# Fitting a nanobody to a bacterial toxin

Our target was a toxin from the Bacteroidota/Chlorobiota group of bacteria, and the site was a largely helical face that mixed aromatic and acidic side chains.

The target sequence: MAEYKLTNKAVEDISKIWDYTFEVWSENQADKYYDELISNCQEIAENPDLRKSYEGISKQLLGMKANRHIIFYRTLSESYVEITRILHERMDLKKRITE

The starting nanobody: QVQLQESGGGLVQPGSSLRLSCAASGFTFSYSFMHWVRQAPGKGPEWVSIITNDGGFINYATSVKGRFSISRDNPSKTLYLQMNSLRPEDSAVYYCARSKYYSRKRAERGSGFDYRGQGTQVTVSS

Backbone model:
């Protein structure tokens, strides 16, 4: 089975997304959106080569849009990806990724 | 069937150390995020710490940061909590817990843990 891991920053990113969604909507909506993001991470692991390149920002960086966020990742091996960031599409992506 | 069994609690004096253990079975331990949660008499659950499945991300409640250390040994399916410089306010039943999610705010609200053990009592008094 294809696998993924989250970097420390990605763990913090999805945690903050849950917190925001909870504040604006509800606990049920926050859980639902969290599940959606995790499901997209699994989809990335299963089909890593069909996604958009962001190499203009960082070497070997790929991304997939999930609702209003972009899940950034890089391929570690054929069936293993590293989720590096999960950022809102309206953020300054270059600044946030190169921090 | 998911089972979590905590041990290592006891009655100790302030300033003492204790090491808690949690034996896990009935699920793939190395795929799970694990937490320590504690509950003092008359209070709701208080989240203490998280460690991700591979140990790459660790976080603590502010009240224990710098004094407690979470770790895991995936081959032996065991979660640990090293508690140093214990204070009377650390007295509680300590539970290990598995979660589907990690969010600091959700954890601090005491919700989202899908399994927990019977707990082990830690009492810190002079």

Residues were numbered sequentially along each chain. At the outset, the binder's CDR2 lay against target N8, V11 and E12, while CDR3 covered the surface around target W18 and Y34. Nobody measured binding: every structure and outcome here was a computed prediction. In each round, a script made replacements in the best binder so far, which I'll call the template.

## Round 1: F57→R and K100→S

Let's begin with binder F57, which rested on target N8, V11 and E12, and binder K100, which grazed target Y34 and D35. In predicted binding, the F57→R, K100→S variant was severely impaired. It had no reliable placement on the toxin, and we kept the template. Arginine may have been a poor substitute for a ring over the nonpolar target V11, though either replacement could have been responsible.

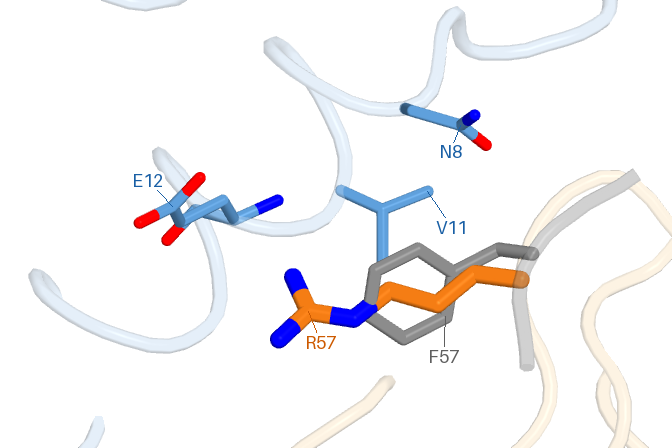
Binder F57→R beside target N8, V11 and E12, with the old side chain gray, the new one orange and target residues blue. Dashes in these pictures mark polar contacts in a single prediction; the description keeps to bonds found in a majority of the models.

## Round 2: G56→L, K105→Y and R106→L

Binder G56 hydrogen-bonded through its backbone to target N8. Binder K105 lay along target W18, D19 and F22 and paired with E23, while binder R106 met target W18 and paired with D31. For binding, G56→L, K105→Y and R106→L together were predicted to be highly detrimental. No trustworthy complex emerged, so the template stayed. Removing positive charges from opposite an acidic surface was one plausible cost.

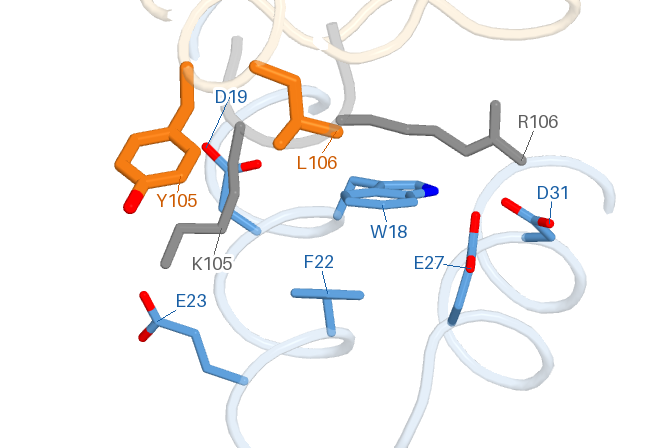
Binder K105→Y and R106→L with target W18, D19, F22, E23, E27 and D31.

## Round 3: Y31→N and F57→Y

Binder Y31, in CDR1, only brushed target E3, and binder F57 covered target N8, V11 and E12. Following Y31→N and F57→Y, the toxin was expected to be bound better, and this became the template.

Binder N31 had no lasting contact, while Y57 kept the ring's packing and added a hydrogen bond to target E12. Binder S103 also settled against target S15. The new hydroxyl may have helped, but its effect was not isolated.

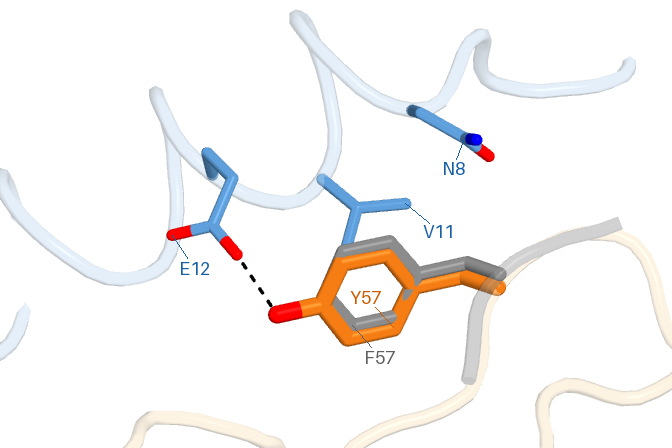
Binder F57→Y with target N8, V11 and E12.

## Round 4: T52→S and K105→A

Binder T52 had no regular partner, whereas K105 spanned target W18, D19 and F22 and formed a salt bridge with E23. The T52→S, K105→A variant was predicted to bind much more weakly than the template, and we dropped it. Its position on the target was uncertain. Perhaps CDR3, as it then stood, relied on the lysine's reach and charge.

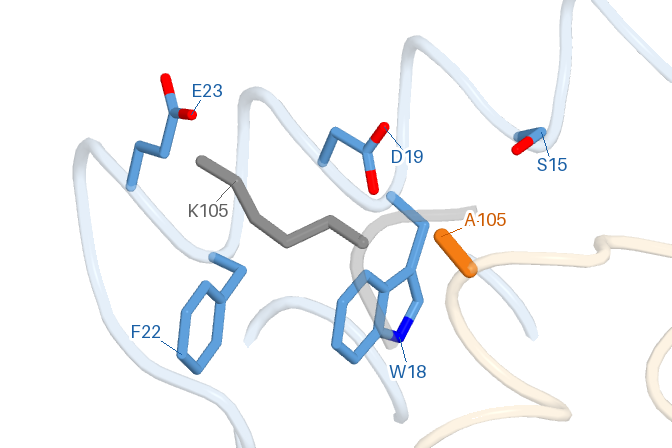
Binder K105→A with target S15, W18, D19, F22 and E23.

## Round 5: N31→Y, Y57→F and K105→A

Binder N31 lacked a steady contact, Y57 hydrogen-bonded to target E12, and binder K105 paired with target E23. Adding N31→Y, Y57→F and K105→A was expected to make binding far weaker, so the template held. Notice that this was simply the starting nanobody with K105→A. Its lack of a dependable pose suggested that the lysine mattered in that background.

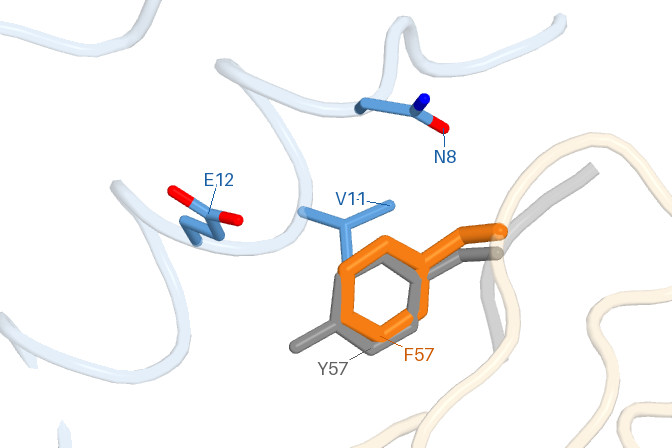
Binder Y57→F with target N8, V11 and E12.

## Round 6: N59→S and Y102→F

Binder N59 skimmed target E12, while binder Y102 leaned on target S15 and made a backbone hydrogen bond to Y34. Our calculations indicated that N59→S with Y102→F disfavored complex formation, and neither was kept.

Binder F102 retained the backbone bond but now packed against target V11 and Y34. Meanwhile, binder G56 lost its bond to target N8, and binder Y57 let go of target E12. That loosening of CDR2 may explain the decline.

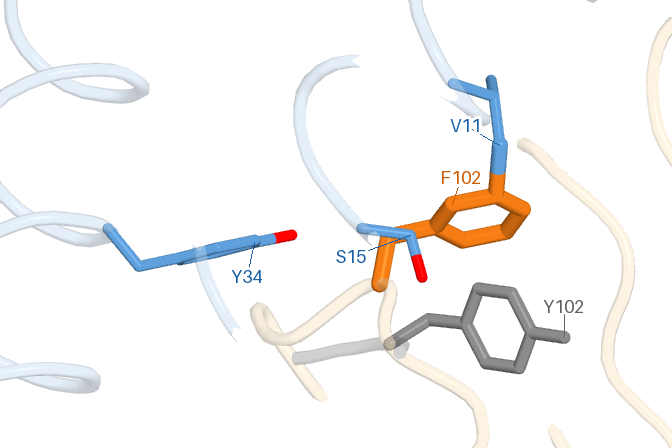
Binder Y102→F with target V11, S15 and Y34.

## Round 7: S103→T and K105→Y

Binder S103 nestled against target S15 and W18 and hydrogen-bonded to D19, while binder K105 reached across target F22 to E23. Binding-wise, the S103→T, K105→Y variant was modelled as badly impaired, and we set it aside. Without a credible complex, we could only suspect crowding by threonine's extra methyl, or the loss of lysine's charge.

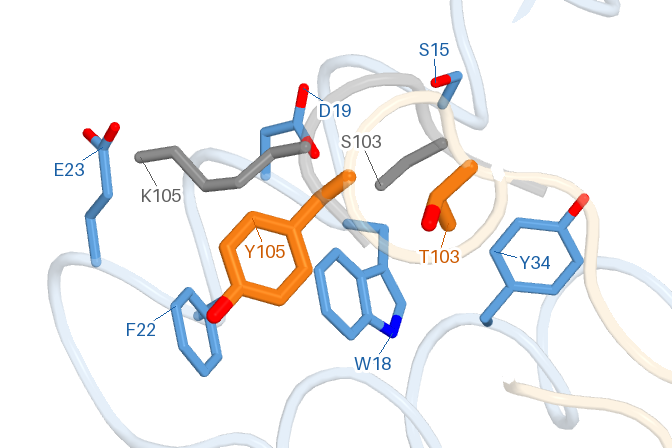
Binder S103→T and K105→Y with target S15, W18, D19, F22, E23 and Y34.

## Round 8: Y57→F, Y101→A and K105→A

Binder Y101 lay against target D31, Y34 and D35, hydrogen-bonding to D35. Binder Y57 and K105 still engaged target E12 and E23, respectively. For binding, Y57→F, Y101→A and K105→A together were computed to be beneficial, giving us a new template.

Binder A101 tucked against target W18, D31 and Y34. Binder F57 kept target N8 and V11, and binder A105 merely grazed target D19. Binder G56 lost its bond to target N8, and binder R109 left target F22 and E27. But CDR2 gained a hold on a target strand: binder N53 hydrogen-bonded to the backbone of target Y4, and binder D54 met target K5.

Why was K105→A tolerated here? Possibly the smaller residue at binder position 101 let the nanobody sit differently, although that replacement was never tested alone.

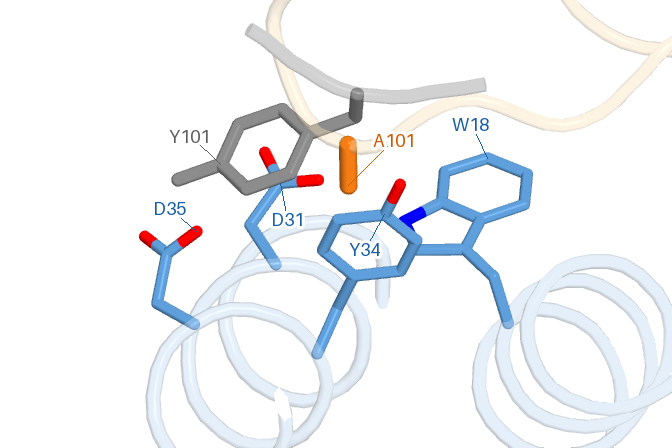
Binder Y101→A with target W18, D31, Y34 and D35.

## Round 9: A105→I and R106→Y

Binder A105 hardly reached target D19, while binder R106 rested on target W18 and formed salt bridges with E27 and D31. Following A105→I and R106→Y, the toxin was predicted to be bound far worse than by the template, which we retained. No arrangement was convincing. Tyrosine could in principle pack against tryptophan, but it presumably could not replace arginine's charge pairing.

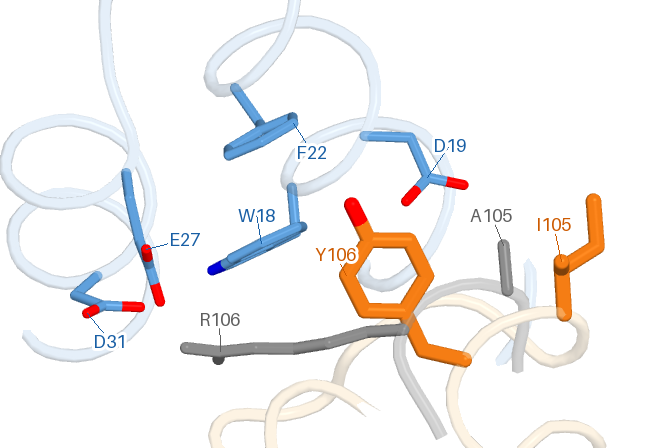
Binder A105→I and R106→Y with target W18, D19, F22, E27 and D31.

## Round 10: A101→W and R106→W

Binder A101 sat against target W18, D31 and Y34, and binder R106 bridged target E27 and D31. The A101→W, R106→W variant was expected to show much weaker binding than the template and was discarded. It could not be placed reliably. The bulky indoles may have competed for room around target W18, and neither offered a positive charge.

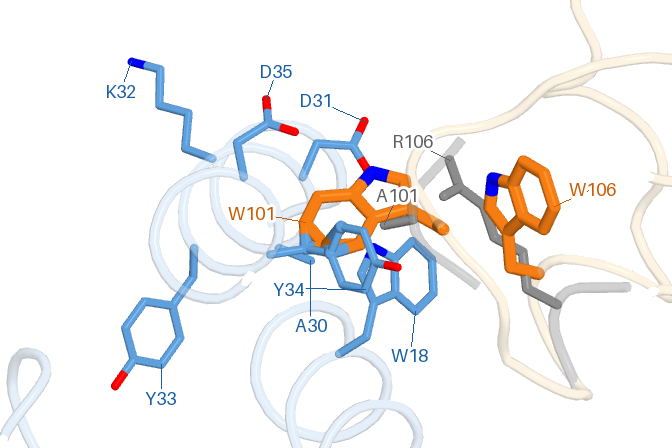
Binder A101→W and R106→W with target residues including W18, D31, Y34 and D35.

## Round 11: F57→I, S103→N and R106→D

Binder F57 covered target N8 and V11, binder S103 bonded to target D19, and binder R106 paired with target E27 and D31. Introducing F57→I, S103→N and R106→D was predicted to weaken binding greatly, so the template stood. The binding geometry was unresolved. Aspartate would likely have repelled the target's acids, though the other replacements may have contributed.

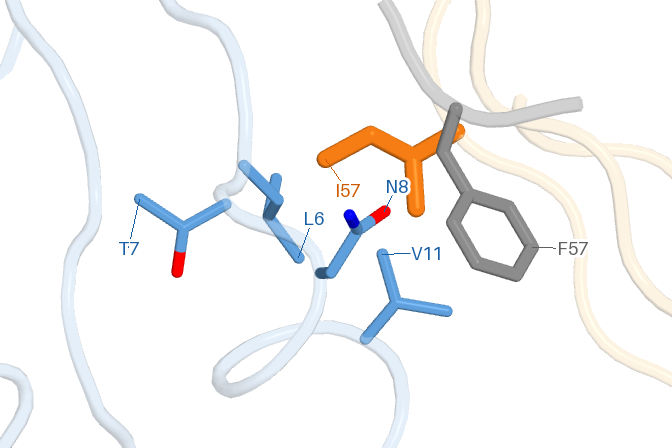
Binder F57→I with target L6, T7, N8 and V11.

## Round 12: F33→G and S103→T

Binder F33 lightly touched target L6 and Y34, while binder S103 met target S15 and bonded to D19. Our calculations indicated that F33→G with S103→T strongly disfavored complex formation, and we kept neither. Again the pose was doubtful. Glycine might have removed support beneath the binder's loops, or threonine's branch might have fitted poorly against the target helix.

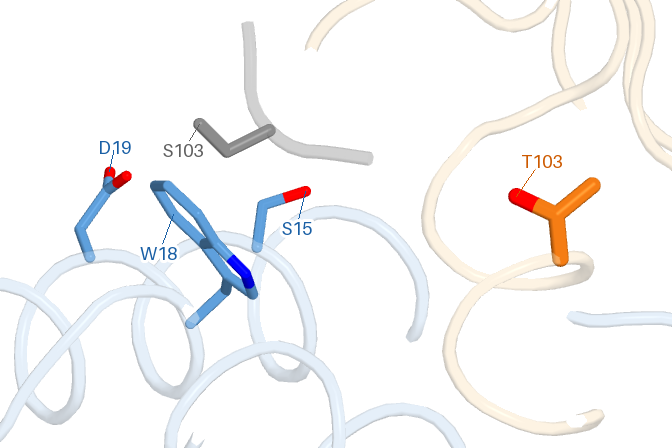
Binder S103→T, laid onto the earlier design's pose, with target S15, W18 and D19.

## Round 13: T52→S and S111→G

Binder T52 just brushed target V11, and binder S111 had no persistent partner. In predicted binding, the T52→S, S111→G variant was improved, and it became the template.

Neither new residue steadily touched the toxin. Elsewhere, binder F33 settled onto target V11 and binder D54 gained a salt bridge with target K5, while binder A101 lost its packing against target D31. Trimming these side chains may have let neighbours adjust, but direct contacts did not explain the gain.

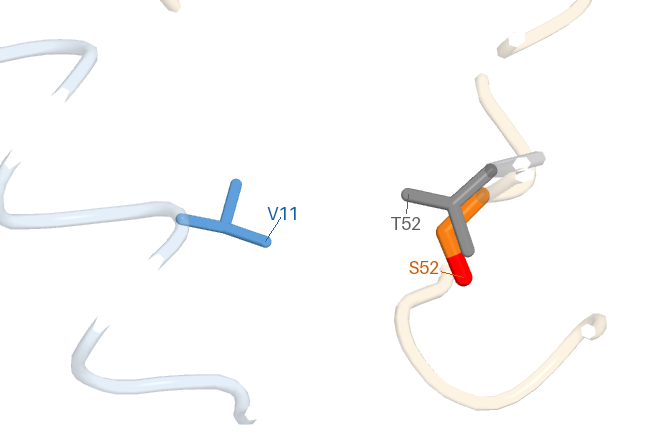
Binder T52→S with target V11.

## Round 14: S30→K, D54→Q and A101→F

Binder S30 had no stable contact, D54 paired with target K5, and binder A101 fitted against target W18 and Y34. For binding, S30→K, D54→Q and A101→F were computed to be very detrimental, leaving the template unchanged. No dependable structure resulted. Losing the negative charge opposite target K5 and forcing a ring into alanine's space were both plausible causes.

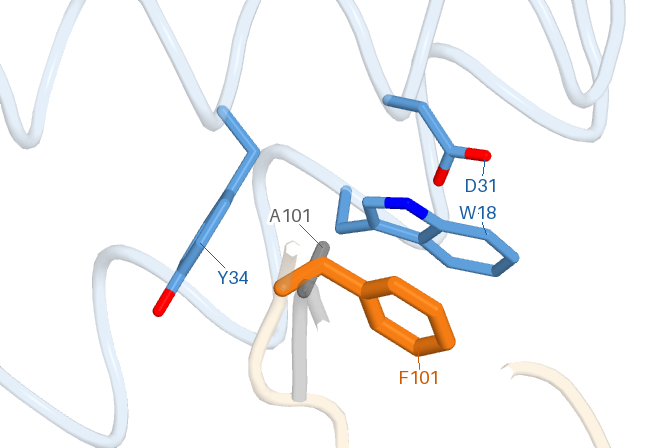
Binder A101→F with target W18, D31 and Y34.

## Round 15: F33→V and G56→R

Binder F33 rested on target V11, while binder G56 scarcely met target N8. Following F33→V and G56→R, the toxin was expected to be bound much less well, so we stayed with the template. The model found no secure placement. Valine may have been too short to reach target V11, or the CDR2 backbone may have needed glycine's flexibility.

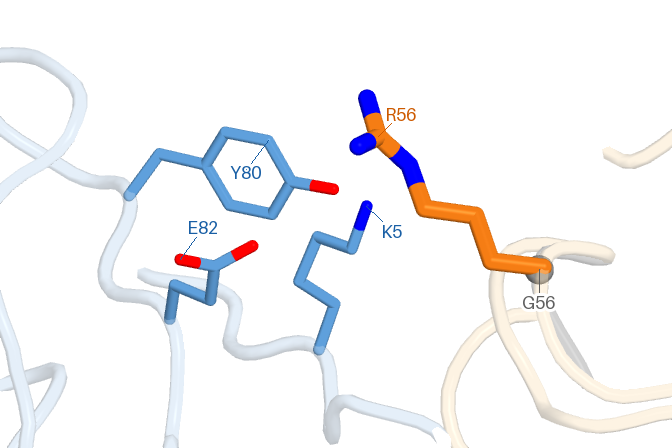
Binder G56→R, laid onto the earlier design's pose, with target K5, Y80 and E82.

## Round 16: N31→Y and A101→R

Binder N31 grazed target Y4, and binder A101 lay against target W18 and Y34. The N31→Y, A101→R variant was predicted to bind far more weakly than the template and was not kept.

Binder R101 packed against target D31 and Y34 and formed salt bridges with D31 and D35, and binder F57, Y102 and S103 gained packing too. Yet binder N53 and D54 lost their hold on target Y4 and K5. The long arginine may have bought its salt bridges by displacing CDR2 from the strand.

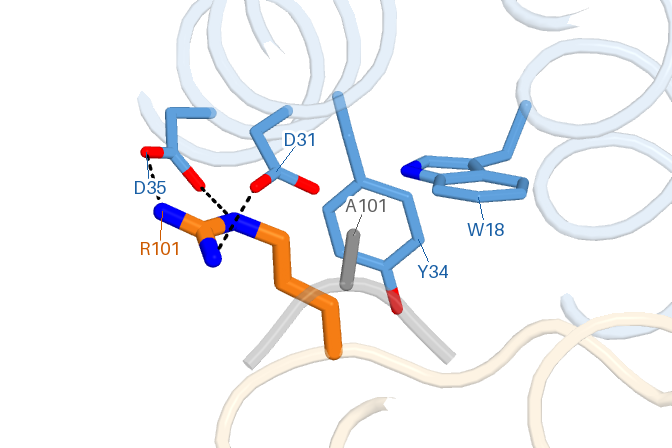
Binder A101→R with target W18, D31, Y34 and D35.

## The design with Y31→N, T52→S, Y101→A, K105→A and S111→G

The best design overall came from round 13 and was predicted to bind far better than the starting nanobody.

Its sequence: QVQLQESGGGLVQPGSSLRLSCAASGFTFSNSFMHWVRQAPGKGPEWVSIISNDGGFINYATSVKGRFSISRDNPSKTLYLQMNSLRPEDSAVYYCARSKAYSRARAERGGGFDYRGQGTQVTVSS

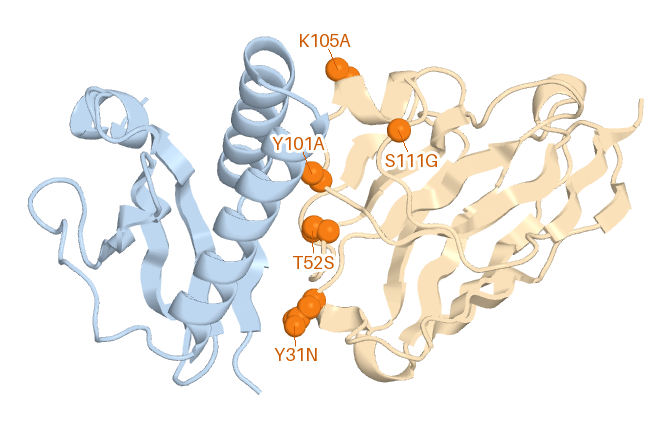
The whole final complex, with the target pale blue, the binder pale orange and side chains that differ from the start as orange spheres.

So what did this toxin want from a binder? Because replacements came in groups, these lessons were inferences. In CDR3, the predictions favored an arginine at 106, lying on target W18 and pairing with E27 and D31, and a small hydroxyl at binder 103 for target D19. They favored alanine at binder 101, against target W18 and Y34, and tyrosine at binder 102, which covered target V11 while its backbone bonded to S15 and Y34.

Outside CDR3, they favored aromatic rings at binder 33 and 57 around target V11, with binder N53 bonding to the backbone of target Y4 and an acid at binder 54 facing target K5.

The changes to avoid, by these predictions, were removing binder R106, enlarging S103 or G56, stripping the ring from 33 or 57, and putting bulk back at 101. Binder K105 was dispensable only in designs that also carried A101, so a side chain's value seemed to depend on how the whole nanobody sat.